# Nanobody substitutions against polyadenylate-binding protein 5

The target is the RRM domain of human polyadenylate-binding protein 5.

Target sequence: GNIFIKNLDKSIDNRALFYLFSAFGNILSCKVVCDDNGSKGYAYVHFDSLAAANRAIWHMNGVRLNNRQVYVGRFKF

Starting nanobody, numbered sequentially along the chain: QVQLVESGGGMVQPGGSLRLSCAASGFTISDYHMSWVRRAPGKGPEWVSTIYAYMNVTSYADSVKGRFTISRDNAKNTLYLQMNSLKPEDTALYYCTASGPRVVGGPRGSYQYWGQGTQVTVSS

Structure prediction before any mutation:
Amino acid sequence: GNIFIKNLDKSIDNRALFYLFSAFGNILSCKVVCDDNGSKGYAYVHFDSLAAANRAIWHMNGVRLNNRQVYVGRFKF
Amino acid sequence: QVQLVESGGGMVQPGGSLRLSCAASGFTISDYHMSWVRRAPGKGPEWVSTIYAYMNVTSYADSVKGRFTISRDNAKNTLYLQMNSLKPEDTALYYCTASGPRVVGGPRGSYQYWGQGTQVTVSS
């Protein structure tokens, strides 16, 4: 199960993303998208199950992390 | 054995400040998602704030954002809640809670361990 995260505070890197989302299930891969100036504020997390992705969306979508309200949703591709 | 002991509550006037403390034993607080949850008279529990395991990522309920600050001191194994610009609607029993890293904290999380709570009363 893949999820997409937007509006991530730039201080949240790959390691922070991994620890934050590992509570929901086994993470196969995760990536904060970056450019020459650092984080672009969005990320992908790939869980090994659909159930883990659904838990992550349910618990995290709309939560304010470091004062930025994140969007967490399904990513299909 | 996990134990959480809150302190620092009391009576204050509107606009005042309090700092709550939660001394933890039996575990390392940086390994856990640590939250404050409050229970106002006649109401169910309301999540207030979380500081997440292993990192300095924090989250706040809209009702307290900008007024409350959650923090932890890993050397003292103690969680704090600095409460400023207090309002009568902040009157509640404030609980310190912990959730293991594989159990979600935050506004929709499960709170595995609870302290006894410390009373905050804001009245004129």

Every structure and binding outcome here comes from prediction, and none has been measured.

## Step 1: Position 55

We evaluate M to I at position 55, in CDR2. This binder is predicted to bind more strongly than the starting design and becomes the reference for comparison.

Both side chains rest on A16, Y19 and L20 in a target helix. Isoleucine is branched and less flexible than methionine, so it may cover the same hydrophobic patch while giving up less freedom of movement.

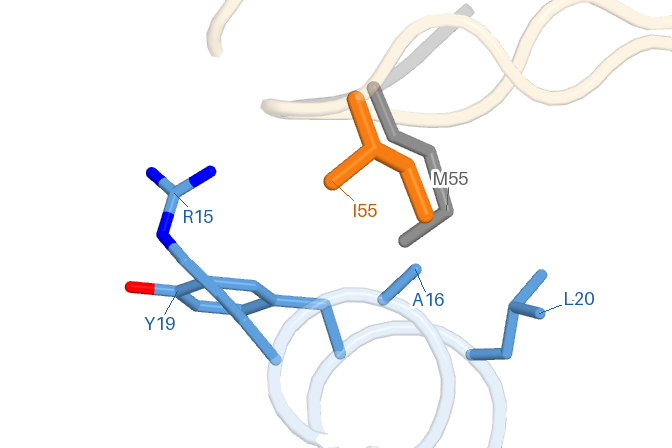
M to I at position 55, with the old side chain gray, the new one orange, and target R15, A16, Y19 and L20 blue. Each close-up shows one of several predicted models, with close polar atoms joined by dashes; the description keeps to bonds found in a majority of the models.

## Step 2: Positions 55 and 108

With I to M at position 55 and R to I at position 108, in CDR3, predicted affinity drops sharply.

In the reference, R108 lies against target W58 and H59 and hydrogen-bonds to both. The variant cannot be placed reliably on the target. Since the starting design docks with M55, losing the arginine is the likely cause.

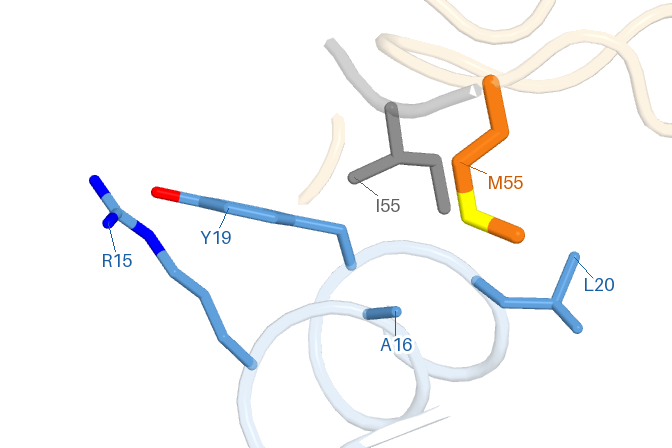
I to M at position 55, beside target R15, A16, Y19 and L20.

## Step 3: Position 55

What I to F at position 55 produces is weaker predicted binding, so I55 stays.

Phenylalanine keeps target A16 and Y19 but trades L20 for R15. The ring may be too bulky to settle beside L20 as the aliphatic side chains do.

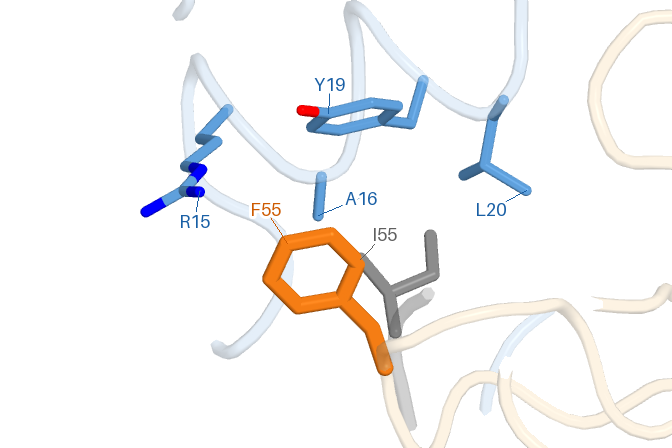
I to F at position 55, with target R15, A16, Y19 and L20.

## Step 4: Positions 52 and 108

The variant with Y to F at position 52 and R to S at position 108 probably binds far less strongly, according to the prediction.

No dependable binding arrangement emerges. The reference's Y52, in CDR2, sits against target L20 and L65. Phenylalanine keeps its ring without the hydroxyl, while serine lacks arginine's reach toward target W58 and H59. Either substitution could contribute.

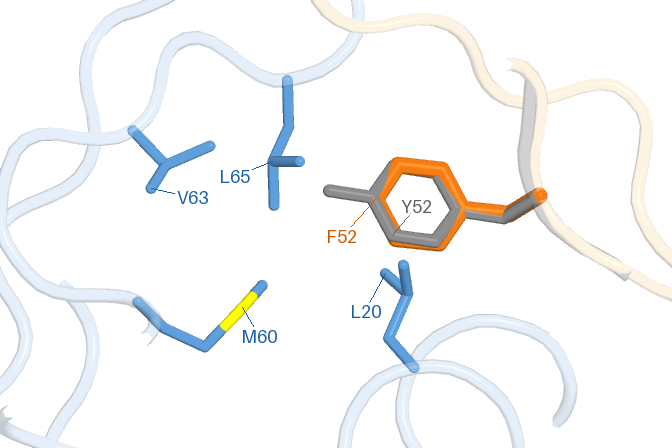
Y to F at position 52, overlaid on the reference pose near target L20, M60, V63 and L65.

## Step 5: Positions 57 and 103

With V to Y at position 57 and V to L at position 103, the binder is expected to lose affinity.

In CDR2, tyrosine retains valine's contacts with target I12, L20 and L65, reaches N66, and hydrogen-bonds to D9. In CDR3, position 103 goes from grazing target A23 to grazing R64. The binder docks differently, so the added contacts may belong to a poorer overall fit.

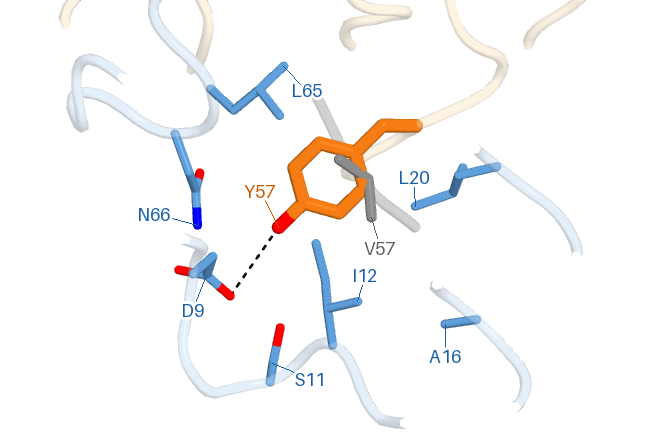
V to Y at position 57, among target D9, I12, L20, L65 and N66.

## Step 6: Positions 58 and 108

We evaluate T to D at position 58 with R to L at position 108. This binder is predicted to bind much more weakly than the reference.

The reference's T58 makes backbone hydrogen bonds with N66 in a target loop. Aspartate could keep those in principle but adds a charge, while leucine cannot reproduce arginine's side-chain hydrogen bond to target W58. The variant's placement is uncertain, and the effects cannot be separated.

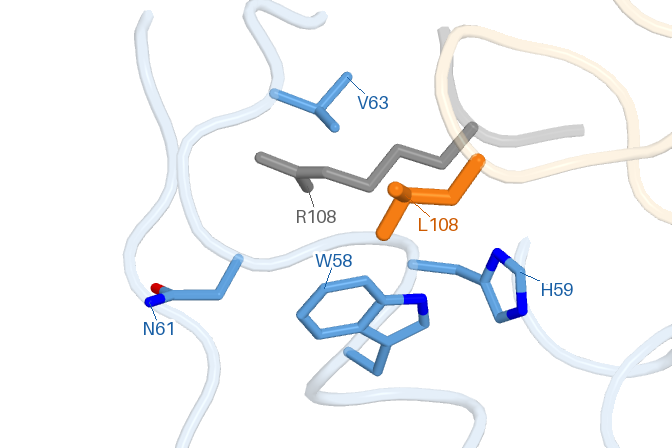
R to L at position 108, overlaid on the reference pose near target W58, H59, N61 and V63.

## Step 7: Positions 54 and 59

For Y to D at position 54 with S to G at position 59, predicted affinity falls steeply.

In the reference's CDR2, Y54 leans on target Y19, and S59 hydrogen-bonds to the backbone of target R64. The variant has no well-defined pose. Trading an aromatic surface for a charge, removing the hydroxyl, or loosening the backbone with glycine could each play a part.

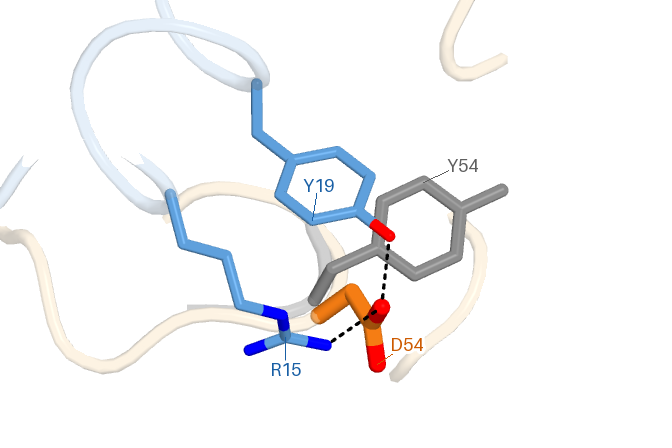
Y to D at position 54, beside target R15 and Y19.

## Step 8: Positions 59 and 102

Together, S to Q at position 59 and R to M at position 102 produce much weaker computed binding.

Again, no clear binding mode appears. Glutamine may be too long to make serine's hydrogen bond to the target strand at R64. The binder's R102 only brushes target A23, though replacing it could alter the shape of CDR3.

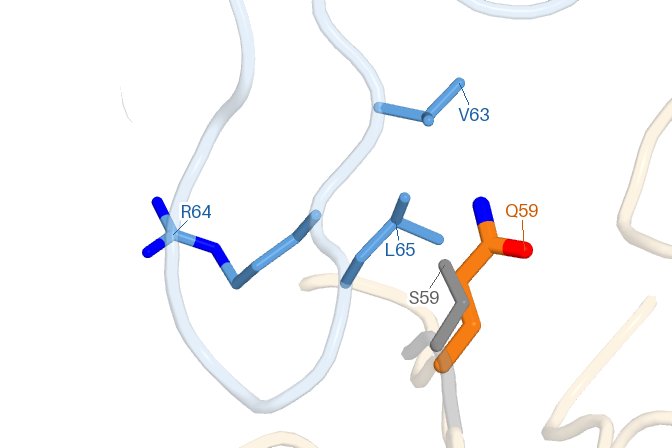
S to Q at position 59, beside target V63, R64 and L65.

## Step 9: Position 108

The variant with R to M at position 108 probably binds far less strongly, as modelled.

This substitution alone leaves the binder without a reliable pose. Methionine is long and flexible like arginine, but it is uncharged and cannot donate a side-chain hydrogen bond to the backbone of target W58. That suggests arginine's polar tip matters here.

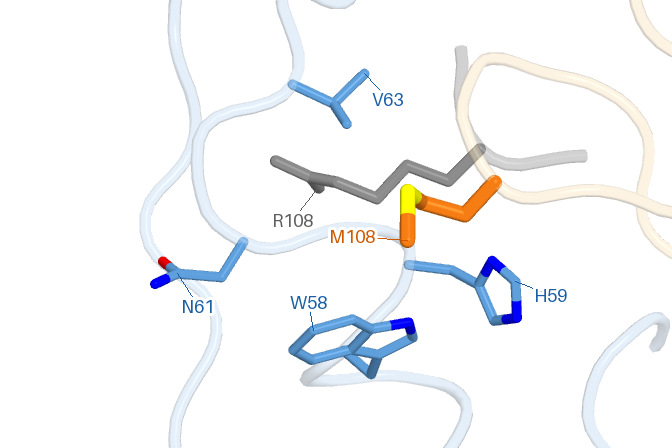
R to M at position 108, with target W58, H59, N61 and V63.

## Step 10: Positions 102 and 104

With R to S at position 102 and V to P at position 104, the binder is expected to gain a great deal of affinity. Both substitutions join I55 in the new reference.

Local contacts hardly change. Serine skims target A23 as arginine does, and proline takes valine's place against target F24 and H59. Elsewhere, the binder's Y54 gains a backbone hydrogen bond to target R15. Proline may stiffen CDR3 in a useful shape, or the smaller serine may let it settle, but neither is tested alone.

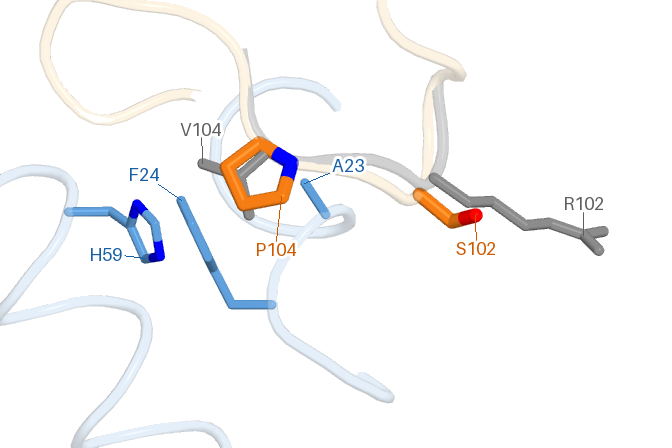
V to P at position 104 and R to S at position 102, near target A23, F24 and H59.

## Step 11: Position 105

We evaluate G to V at position 105, in CDR3. This binder is predicted to bind more strongly than the reference and replaces it.

Neither residue touches the target consistently. The binder's S59 even loses its hydrogen bond to target R64, and R108 loses its packing and backbone hydrogen bond with target H59. The contacts do not explain the gain, although valine might restrict the loop's motion.

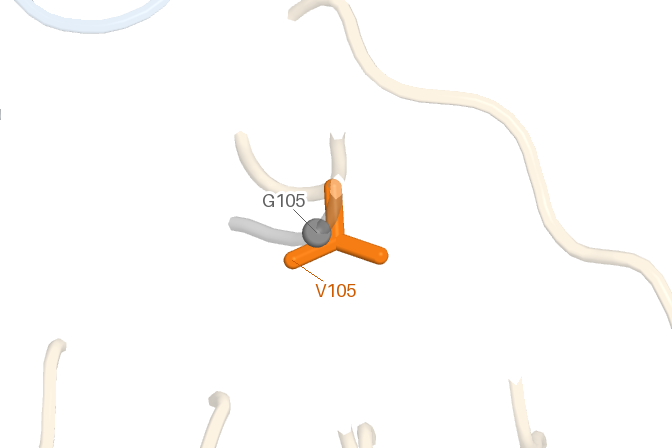
G to V at position 105, with no target residue close enough to draw.

## Step 12: Positions 55 and 57

For I to D at position 55 with V to W at position 57, predicted affinity goes down by a wide margin.

In the reference, I55 covers target A16, Y19 and L20, while V57 nestles among target I12, L20, L65 and N66. The variant finds no convincing fit. Burying a charge on this largely hydrophobic surface is probably costly, and tryptophan may crowd it.

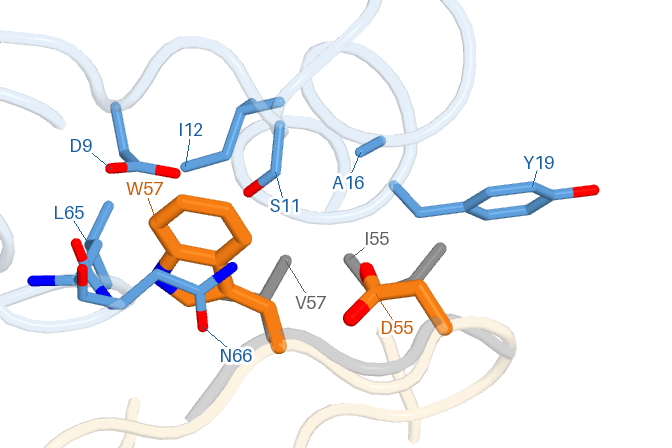
V to W at position 57 and I to D at position 55, overlaid on the reference pose near target I12, A16, Y19, L65 and N66.

## Step 13: Position 101

What P to V at position 101 produces is essentially unaltered predicted binding, and the reference keeps P101.

Proline just reaches target A23, and valine lightly touches both S22 and A23. The hydrogen bond from binder S59 to target R64 returns without a clear benefit. This CDR3 position seems peripheral enough to accept either residue.

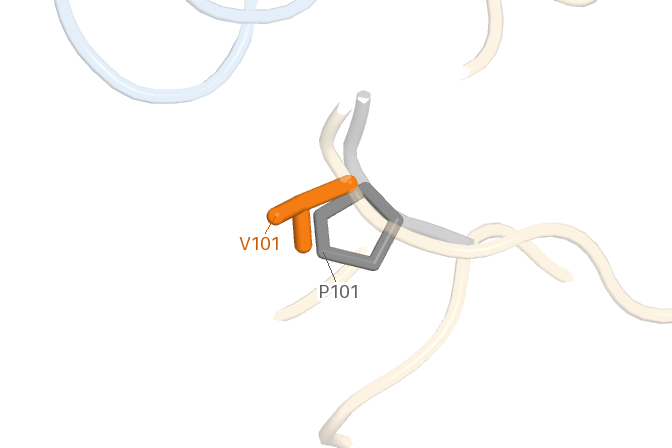
P to V at position 101, with no target residue within drawing range.

## Step 14: Positions 59 and 104

The variant with S to M at position 59 and P to N at position 104 probably binds far less strongly, by the prediction.

The reference's S59 makes only glancing contact with target V63, R64 and L65, and methionine may not fit there. Asparagine puts a more flexible, polar residue where proline meets target F24 and H59. Either could explain why the variant has no settled placement.

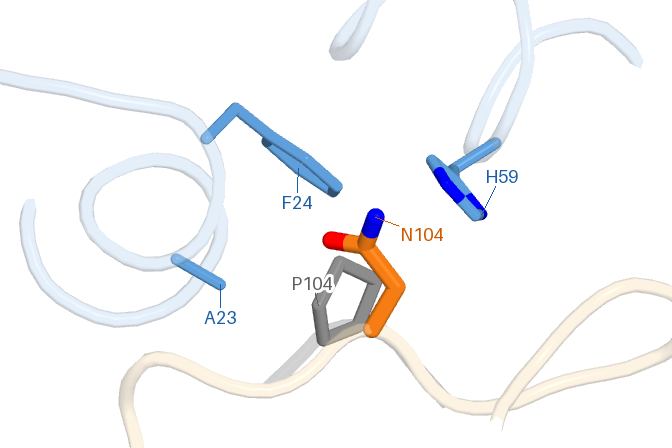
P to N at position 104, overlaid on the reference pose near target A23, F24 and H59.

## Step 15: Position 108

With R to S at position 108, the binder is expected to lose much of its affinity.

The reference's R108 still lies against target W58 and hydrogen-bonds to its backbone. Serine is probably too short for either role, and the docking becomes unreliable. This substitution alone might therefore account for step 4, leaving the effect of F52 unknown.

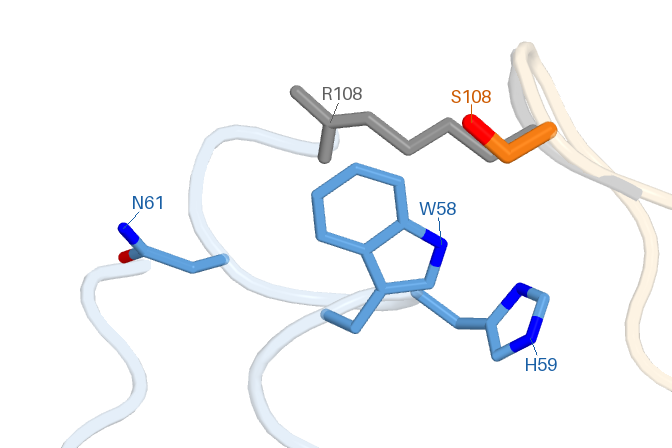
R to S at position 108, overlaid on the reference pose near target W58, H59 and N61.

## Step 16: Position 57

We evaluate V to L at position 57. This binder is predicted to bind much more weakly than the reference.

Leucine touches the same target residues: I12, L20, L65 and N66. Binder T58 adds a hydrogen bond to target N66, and binder Y60 pairs backbones with target R64. However, the binder's I55 loses contact with target L20. The extra carbon may displace neighboring hydrophobic packing at a cost the new bonds cannot repay.

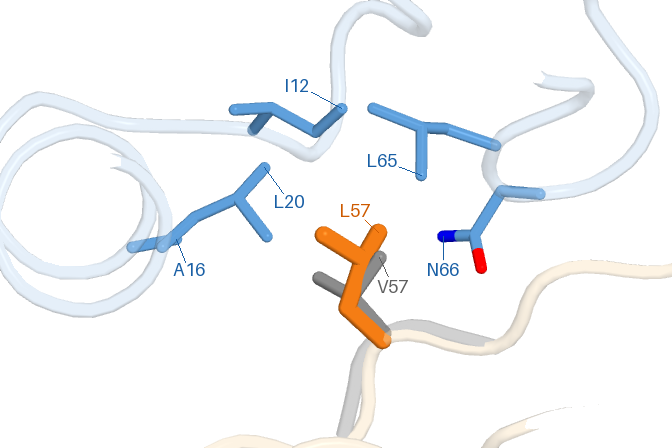
V to L at position 57, among target I12, A16, L20, L65 and N66.

## Step 17: Position 108

For R to F at position 108, predicted affinity falls far below that of the reference.

Phenylalanine still rests on target W58, but the hydrogen bond to its backbone is gone, and binder P107 loses contact with target V63. Packing against the tryptophan appears insufficient on its own.

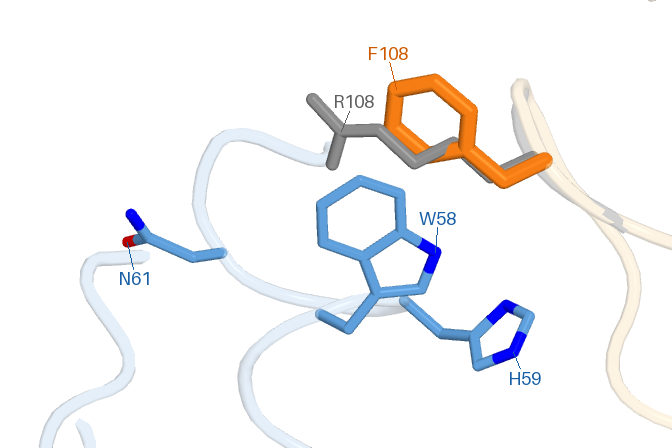
R to F at position 108, with target W58, H59 and N61.

## What this target wants from a binder

The best design comes from step 11 and is predicted to bind far more strongly than the start. It carries I55, S102, P104 and V105.

Final sequence: QVQLVESGGGMVQPGGSLRLSCAASGFTISDYHMSWVRRAPGKGPEWVSTIYAYINVTSYADSVKGRFTISRDNAKNTLYLQMNSLKPEDTALYYCTASGPSVPVGPRGSYQYWGQGTQVTVSS

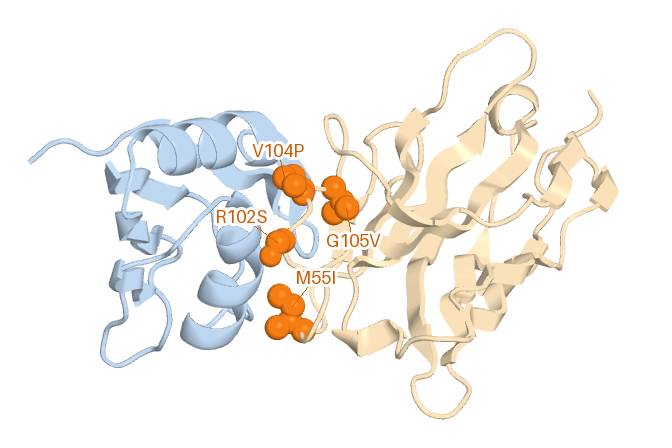
The final complex, with the target pale blue, the binder pale orange, and side chains that differ from the start as orange spheres.

In CDR2, the predictions favor compact, branched hydrophobic residues: I55 on target A16, Y19 and L20, and V57 among target I12, L20, L65 and N66. Around them, binder Y52 covers target L20 and L65, Y54 meets target Y19 and R15, and T58 bonds through its backbone to target N66. Framework D62 forms a salt bridge with target R64. None of these supporting positions is tested alone.

In CDR3, the predictions favor arginine at position 108, which both packs against target W58 and hydrogen-bonds to its backbone. They also favor P104 on target F24 and H59, paired with S102, and valine over glycine at position 105. The binder's P107 adds packing against target V63.

The predictions argue against replacing R108 with a hydrophobic or short residue, and against enlarging I55 or V57, even when new hydrogen bonds appear. Variants that put aspartate at binder position 54, 55 or 58, or that replace S59, also fare poorly, though each carries a second substitution that may share the blame.